# A nanobody against a LysR family transcriptional regulator

The target is a LysR family transcriptional regulator from Gammaproteobacteria, possibly a single domain of it.

Target sequence: MDIDALRSFLAFVETGSFTRAAKQINRTQSAFSAQMLKLEDELHVSLFEKEGRNLVLSEAGMSLRAHEEQLVSLHNQAVKQVKLYENKRHLRLGSPEDYND

Starting nanobody, numbered sequentially along the chain: QVQLVESGGGSVQAGGSLRLSCAASGRDFSLYAMAWFRQAPGKERENVAVIFRDGSSTYYAESVKGRFTISRDNAKNTVYLQMNSLKPEDTAVYYCAATRRLSDDYNSEDSYDYWGQGTQVTVSS

This is the structural model for those sequences.
Amino acid sequence: MDIDALRSFLAFVETGSFTRAAKQINRTQSAFSAQMLKLEDELHVSLFEKEGRNLVLSEAGMSLRAHEEQLVSLHNQAVKQVKLYENKRHLRLGSPEDYND
Amino acid sequence: QVQLVESGGGSVQAGGSLRLSCAASGRDFSLYAMAWFRQAPGKERENVAVIFRDGSSTYYAESVKGRFTISRDNAKNTVYLQMNSLKPEDTAVYYCAATRRLSDDYNSEDSYDYWGQGTQVTVSS
Repeated sequence: MDIDALRSFLAFVETGSFTRAAKQINRTQSAFSAQMLKLEDELHVSLFEKEGRNLVLSEAGMSLRAHEEQLVSLHNQAVKQVKLYENKRHLRLGSPEDYND
Repeated sequence: QVQLVESGGGSVQAGGSLRLSCAASGRDFSLYAMAWFRQAPGKERENVAVIFRDGSSTYYAESVKGRFTISRDNAKNTVYLQMNSLKPEDTAVYYCAATRRLSDDYNSEDSYDYWGQGTQVTVSS
């Protein structure tokens, strides 16, 4: 399950619209739809359903929403923690040229 | 690829009923939203009814609410439009349409990727 797909899903949650969500993340509506269909295929569930004219979250979609912010936050935190090791490239024991990398 | 073939059109007197069928070829019919559109002479094509892929979420144009019913049979790859209490203003070519795309507006023609050839419905007064 791709973290970028979860971020795109959140854009729909925030906007209520595939068109506005796609714009928010700089994708065409067609590309956004394809990304959401791929997410549904990977999860083997429908995340969206109709309520009258509107496209809304299914029960499965509501469940994903409930956990999505935690998943995205944890991913961002993991990247931030790993990036703390950038400085350790400059602490290597060796020739002074290694500090430039 | 999906091919759609409408049937069940014909002539009927006002107050009568017709049942349209749309047979779909291709895989994954249950993943498609299906719709009926119609085009009267000299008018733009308009949405009549939509049935979402879940088989239960439907939409109807205001002019047909209470008279028309859309349904689907995924085992037969077929969508239906039951038209009751027909009026002369229901006279049109009726088109079946399908899309797998998720969209904000299933009433728009632009949301549908596959179209049938159309079937004529004529309602005489």

All structures and binding effects here are model predictions, and experiments might show something different.

## Trial 1: F52M/D104E

Changing the nanobody at F52M/D104E gave a large predicted loss against the starting design, which remained the parent. F52, in CDR2, had rested on the target's strand residues E49, K50 and L55. D104, in CDR3, had hydrogen-bonded to the target's S17 and T19 and to the backbone of F18 and T19.

The variant could not be placed on the target with confidence. Methionine lacks a flat ring, and glutamate carries its carboxylate one carbon farther out, so either change could have spoiled the fit.

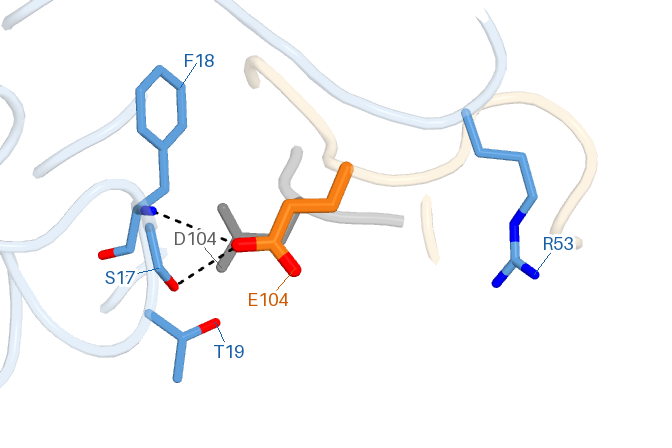
D104E beside target S17, F18, T19 and R53, with the old side chain gray, the new one orange and the target's residues blue. Each close-up shows one of several predicted models, with close polar atoms joined by dashes; a bond that most other predictions lack is treated as absent in the text.

## Trial 2: S103V/D104H

The S103V/D104H variant was predicted to bind far worse and was set aside. S103 had only grazed the target's Q29 and L55, whereas D104 sat at the start of a target helix, where exposed backbone NH groups welcome a negative charge. Histidine is bulkier and lacks that charge. With no reliable pose, it was the likelier cause, although valine could not be cleared.

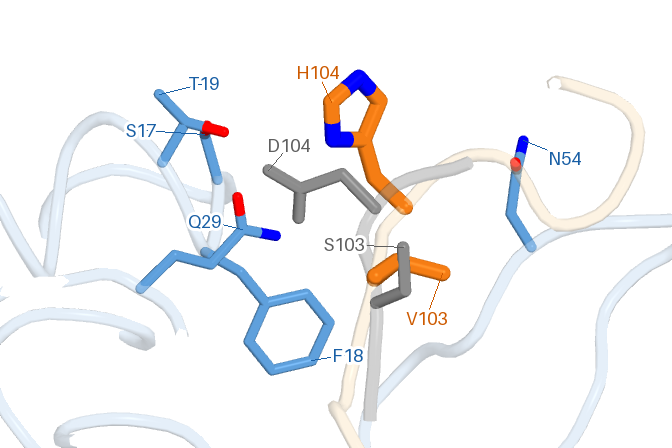
D104H and S103V near target S17, F18, T19, Q29 and N54.

## Trial 3: S57D/Y106F

S57D/Y106F was expected to hurt binding, and the parent was kept. Both original residues had leaned on target K50, and S57 had also hydrogen-bonded to its backbone. An aspartate might seem a good partner for lysine, but it cannot donate a hydrogen bond as serine does. Phenylalanine, meanwhile, removed the hydroxyl of Y106. The modelled complex was too uncertain to show which mattered.

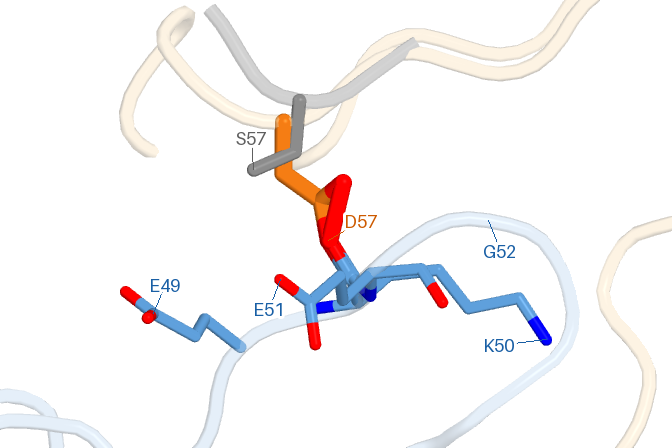
S57D next to target E49, K50, E51 and G52.

## Trial 4: L102F/S103T

L102F/S103T brought a predicted gain and became the new parent. L102, in CDR3, had packed against target F18, L37 and F48. Phenylalanine kept these partners and extended to S33, M36 and L55, while its backbone added a hydrogen bond to Q29 alongside the one to S33. T103, like the serine before it, only brushed the surface.

Nearby, the nanobody's R101 gained a hydrogen bond to target Q29 and its T58 a backbone bond to K50, while Y106 left K50. Fuller occupation of the hydrophobic pocket between the target's helices and strands was a plausible explanation, though this trial did not separate the two changes.

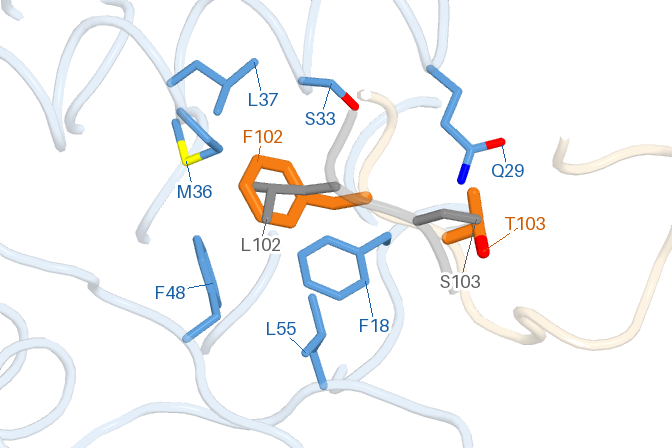
L102F and S103T with target F18, Q29, S33, M36, L37, F48 and L55.

## Trial 5: R53Q/R100M

A large predicted loss followed R53Q/R100M, so neither change was retained. The nanobody's R53, in CDR2, had formed a salt bridge with target E40. R100 had paired with target D41 in the starting design, but in this parent it lay only loosely against S33 and L37. Both changes removed a positive charge, and no dependable pose emerged. Losing the E40 bridge seemed the more probable cause.

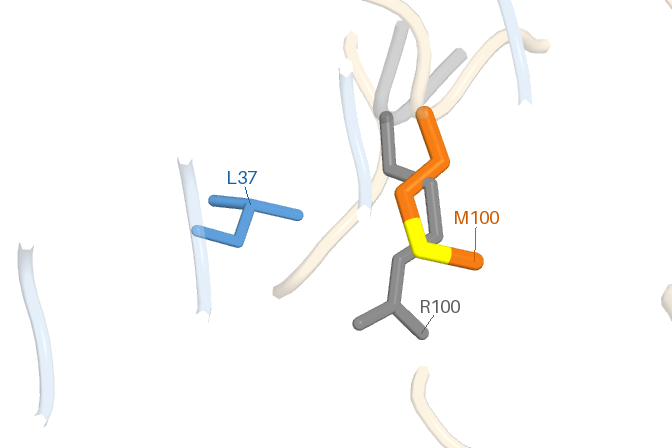
R100M beside target L37.

## Trial 6: Y59E/D104L

With Y59E/D104L, the nanobody was predicted to bind much worse, and the parent stood. Y59, in CDR2, had lain against the target's R53. Glutamate could in principle pair with that arginine, but the variant had no credible placement in which to check. Leucine resembles aspartate in shape yet offers no side-chain hydrogen bonds, so it would probably leave the polar groups of target S17 to T19 without a partner.

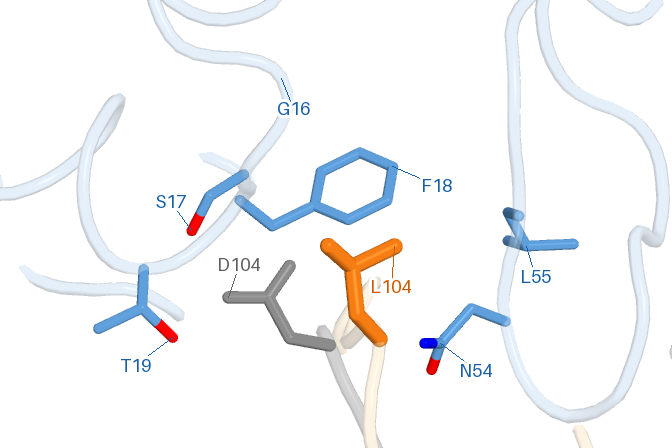
D104L, with the variant laid onto the earlier design's pose, near target S17, F18, T19, N54 and L55.

## Trial 7: F52W

The single change F52W was expected to help binding and was carried forward. Phenylalanine had packed against target K50, R53 and L55, and tryptophan rested on K50 and L55. Around it, the nanobody's V50 met target K50 and S57 regained its hydrogen bond to the K50 backbone, while backbone bonds from T58 to target K50 and from D104 to target N54 disappeared.

The gain belonged to tryptophan, although it touched no additional residues. Its broader ring may have covered the leucine and the aliphatic stem of the lysine more closely.

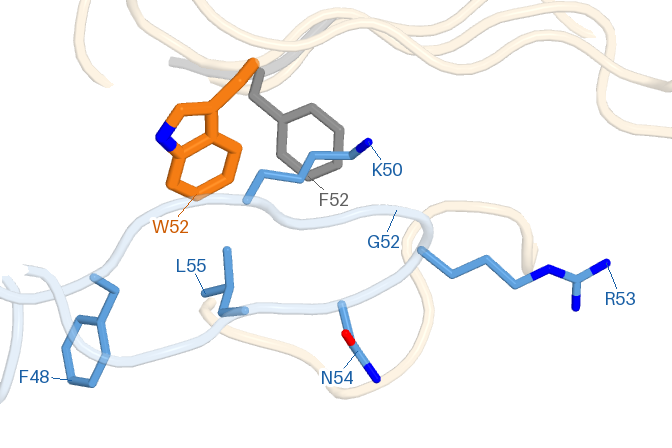
F52W among target F48, K50, G52, R53, N54 and L55.

## Trial 8: F102L/N107F

F102L/N107F registered a predicted loss and was not adopted. Leucine still reached target F18, M36, L37 and F48, but gave up the packing on S33 and L55 and the backbone bond to Q29. At position 107 in CDR3, phenylalanine lay against the target's R53 just as asparagine had. The clearest deterioration was therefore in the pocket, though either change might have contributed.

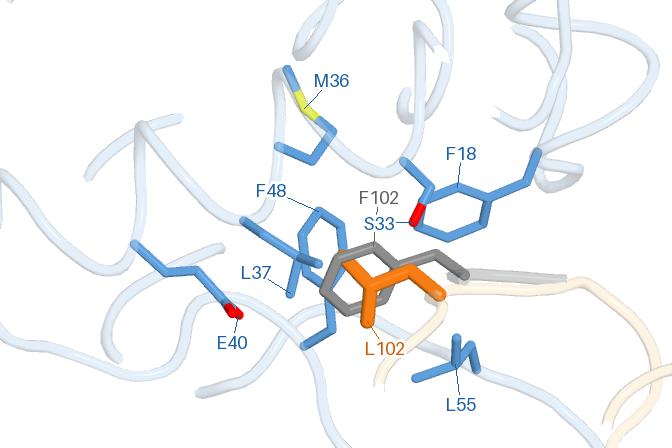
F102L with target F18, S33, M36, L37, E40, F48 and L55.

## Trial 9: F102L

On its own, F102L was also predicted to bind worse, and phenylalanine stayed. Leucine reached target L55 this time, but again lost the packing on S33 and the backbone bond to Q29. As in trial 8, the nanobody's R101 came away from target S33, and Y106 lost a backbone bond to target R53.

This isolated the advantage of phenylalanine over leucine and suggested that it had contributed to the gain in trial 4. The ring may both fill the pocket and hold the neighbouring CDR3 backbone in place.

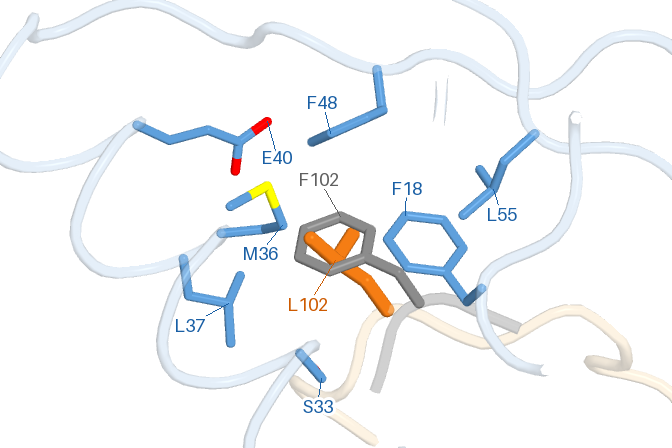
F102L alone, surrounded by target F18, S33, M36, L37, F48 and L55.

## Trial 10: R53G/D104S

R53G/D104S was expected to hurt binding severely and was discarded. Glycine removed the side chain that bridged to target E40. Serine can hydrogen-bond, but it is shorter than aspartate and uncharged, making it a doubtful substitute at target S17 to T19. Two polar anchors were altered at once and the pose became unreliable, so their separate costs remained unknown.

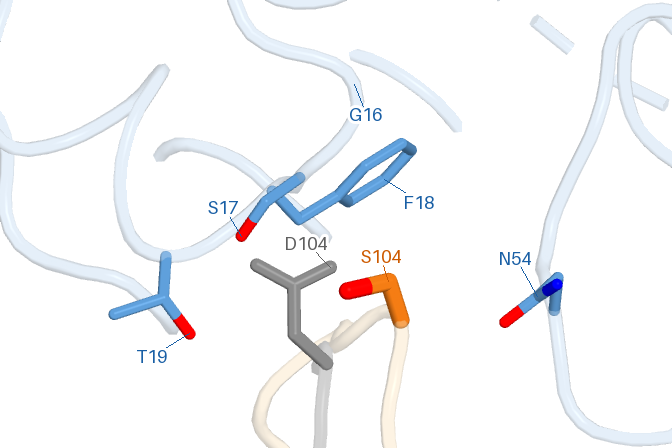
D104S near target G16, S17, F18, T19 and N54.

## Trial 11: D104E/N107K

The predicted loss from D104E/N107K was large, leaving the parent unchanged. No trustworthy complex was obtained. Lysine put a positive charge where N107 had touched the target's R53, which could be repulsive. Glutamate preserved the charge of D104 but lengthened its reach toward target S17 to T19. Together with trial 1, this suggested that the site needs a particular geometry as well as a charge, although D104E had a companion change both times.

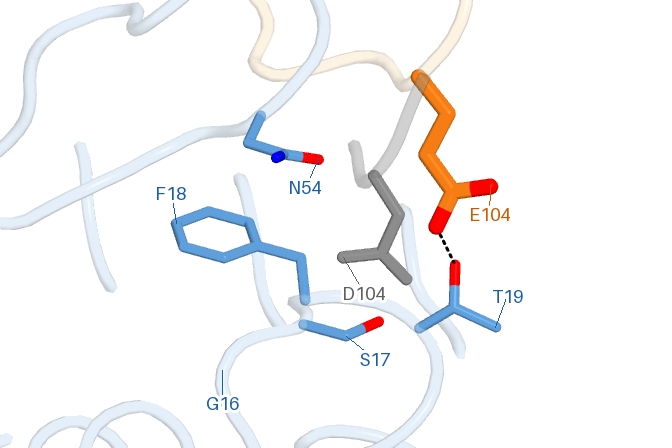
D104E facing target G16, S17, F18, T19 and N54.

## Trial 12: F102V/D105W

F102V/D105W was predicted to bind far worse and was dropped. Valine is smaller even than leucine and would probably leave much of the pocket around target F18, L37 and F48 empty. Tryptophan replaced D105, a CDR3 residue that formed a salt bridge with the target's R53 in this parent. Either could explain why the variant found no convincing position.

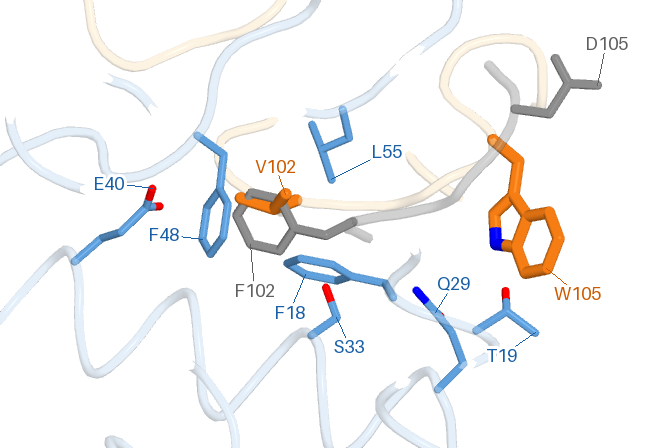
F102V and D105W with target F18, T19, Q29, S33, E40, F48 and L55.

## Trial 13: S57G/Y59Q

The CDR2 pair S57G/Y59Q produced a predicted gain and became the parent. Glycine surrendered the serine's hydrogen bond to the target K50 backbone and kept only a faint contact. Glutamine preserved the tyrosine's packing on target R53 and added a hydrogen bond to K50, a natural role for an amide beside a lysine.

The nanobody's W52 also gained a hydrogen bond to the backbone of target F48, while Y106 and N107 loosened from target R53. Removing the serine side chain may have let CDR2 settle differently, but neither change could be credited alone.

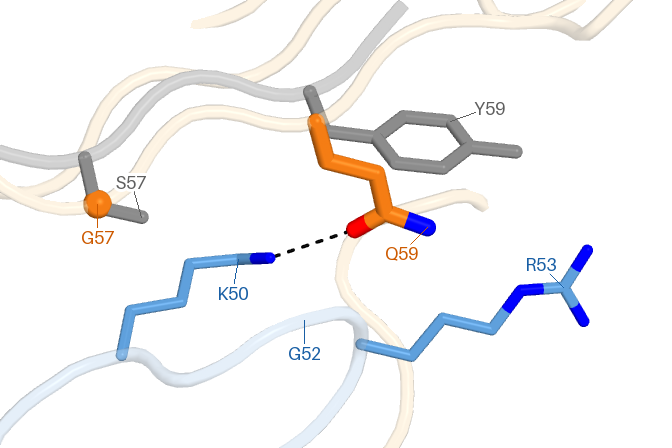
Y59Q and S57G beside target K50, G52 and R53.

## Trial 14: N107V

N107V left predicted binding essentially unchanged, and asparagine was kept. By now N107 only skimmed the target's R53, and valine made no lasting contact. The position appeared to lie at the rim of the interface, where exchanging one small side chain for another mattered little.

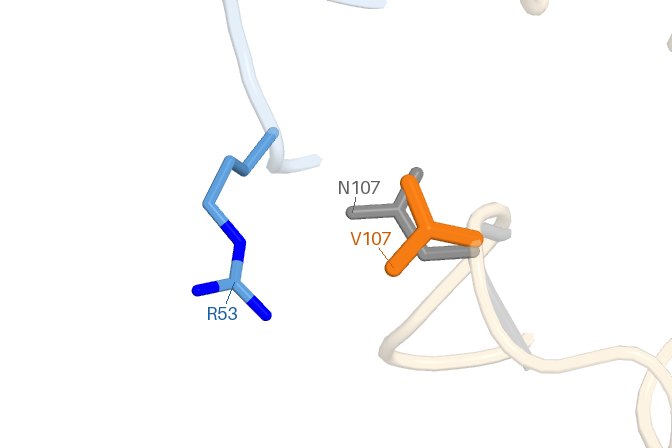
N107V near target R53.

## Trial 15: R53W/F102W

Introducing R53W/F102W led to a large predicted loss, and the parent was retained. Tryptophan at the nanobody's position 53 could not reproduce the salt bridge to target E40. At 102, its double ring may have been too large for the pocket that phenylalanine occupied. In the absence of a secure pose, crowding could not be distinguished from the loss of charge.

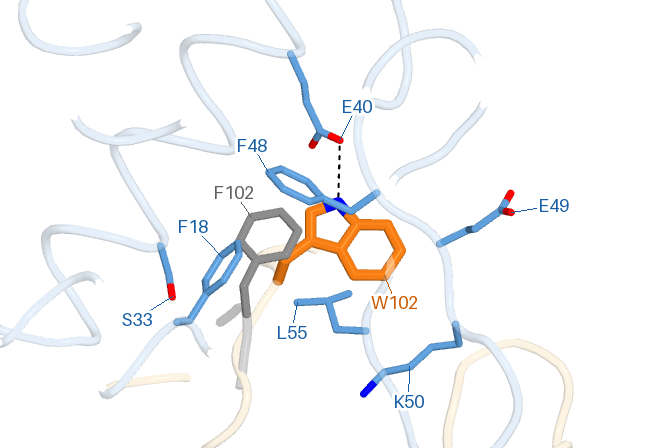
F102W with target F18, S33, E40, F48, E49, K50 and L55.

## Trial 16: S56R/R101I

S56R/R101I was predicted to bind better, and both changes passed into the new parent. Position 56, in CDR2, had no persistent target contact as either serine or arginine. In CDR3, R101 had lain against target S33, whereas isoleucine packed on Q29 and S30 of the same helix.

A compact, branched side chain may fit that surface at less cost in flexibility than arginine. The contacts pointed to I101, but an indirect or electrostatic contribution from R56 remained possible.

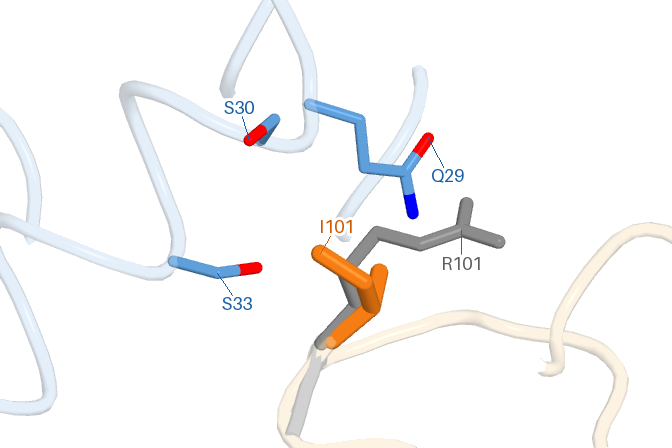
R101I against target Q29, S30 and S33.

## Trial 17: T58L/R100K

T58L/R100K made no appreciable difference to predicted binding and was not taken up. T58 had only a marginal contact with target G52, and leucine had no steady one. Lysine packed on target L37 as R100 had, presumably through a similar aliphatic stem.

Elsewhere, the nanobody's G57 and Y106 gained contacts with target K50, while V50 left it and W52 lost its bond to the F48 backbone. These shifts may have offset one another.

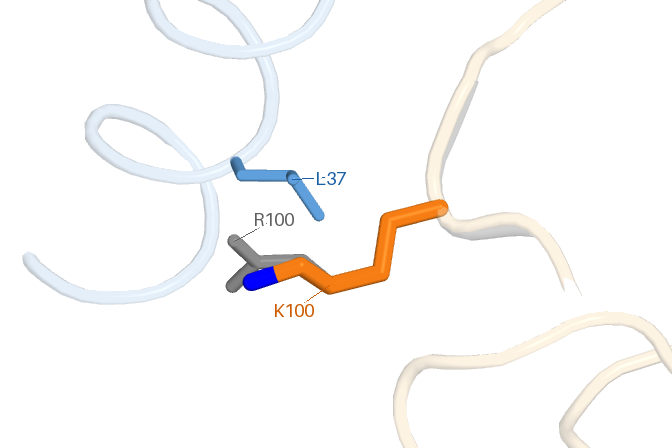
R100K beside target L37.

## Trial 18: F102Y

F102Y was expected to hurt binding, so the parent kept phenylalanine. Tyrosine retained all the pocket partners and both backbone bonds, and even added a hydrogen bond to target E40. The contacts alone did not explain the loss. Burying a hydroxyl may have cost more than the new bond repaid, or it may have competed with the nanobody's R53 for E40.

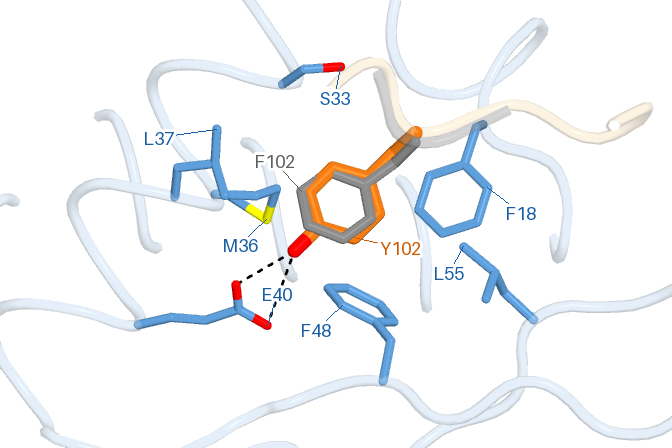
F102Y among target F18, S33, M36, L37, E40, F48 and L55.

## Trial 19: I101L/Y106A

For I101L/Y106A the predicted loss was large, and the parent remained. I101 had packed on target Q29 and S30, and Y106 on L55. Leucine merely moved a branch point, while alanine removed an entire ring that may also have supported the CDR3 loop. Y106A was thus the stronger suspect, but the variant's placement was too uncertain to confirm this.

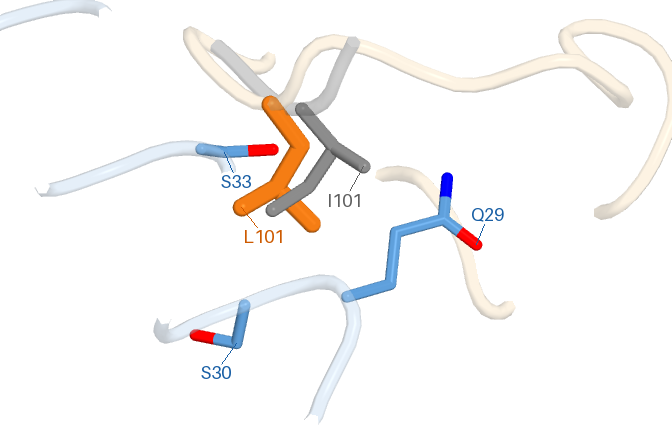
I101L near target Q29, S30 and S33.

## The resulting design

The best design was the parent established in trial 16, carrying F52W/S56R/S57G/Y59Q/R101I/L102F/S103T. It was predicted to bind far better than the starting nanobody, with a confidently modelled interface.

Final sequence: QVQLVESGGGSVQAGGSLRLSCAASGRDFSLYAMAWFRQAPGKERENVAVIWRDGRGTQYAESVKGRFTISRDNAKNTVYLQMNSLKPEDTAVYYCAATRIFTDDYNSEDSYDYWGQGTQVTVSS

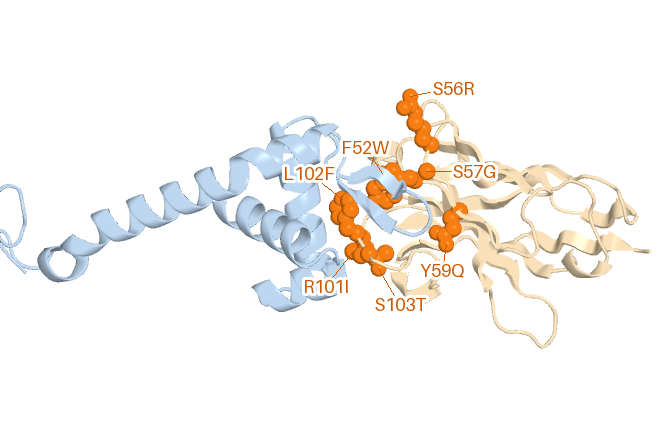
The whole final complex, with the target pale blue, the nanobody pale orange and the side chains that differ from the start shown as orange spheres.

## What the target wants from a binder

The predictions favored aromatic side chains at two nanobody positions, each supported by a single-change comparison. At 102, phenylalanine suited the pocket lined by target F18, M36, L37, F48 and L55 better than the smaller leucine or the more polar tyrosine. At 52, tryptophan surpassed phenylalanine, and in the final model it covered target E49, K50 and L55 and bonded to the F48 backbone.

They also favored keeping two charged anchors: the nanobody's D104 at target S17 to T19, and its R53 opposite target E40. Every variant that replaced either suffered a large predicted loss, though always with a second change present.

Around this core, the preferred design placed I101 on target Q29 and S30, Y106 on L55, and Q59 between K50 and the target's R53, with glycine at 57. These preferences rested on paired changes. Lysine at 100, leucine at 58 and valine at 107 were tolerated without predicted benefit. The models chiefly argued against resizing F102 or making it polar, disturbing the charged anchors and, more tentatively, removing the ring of Y106.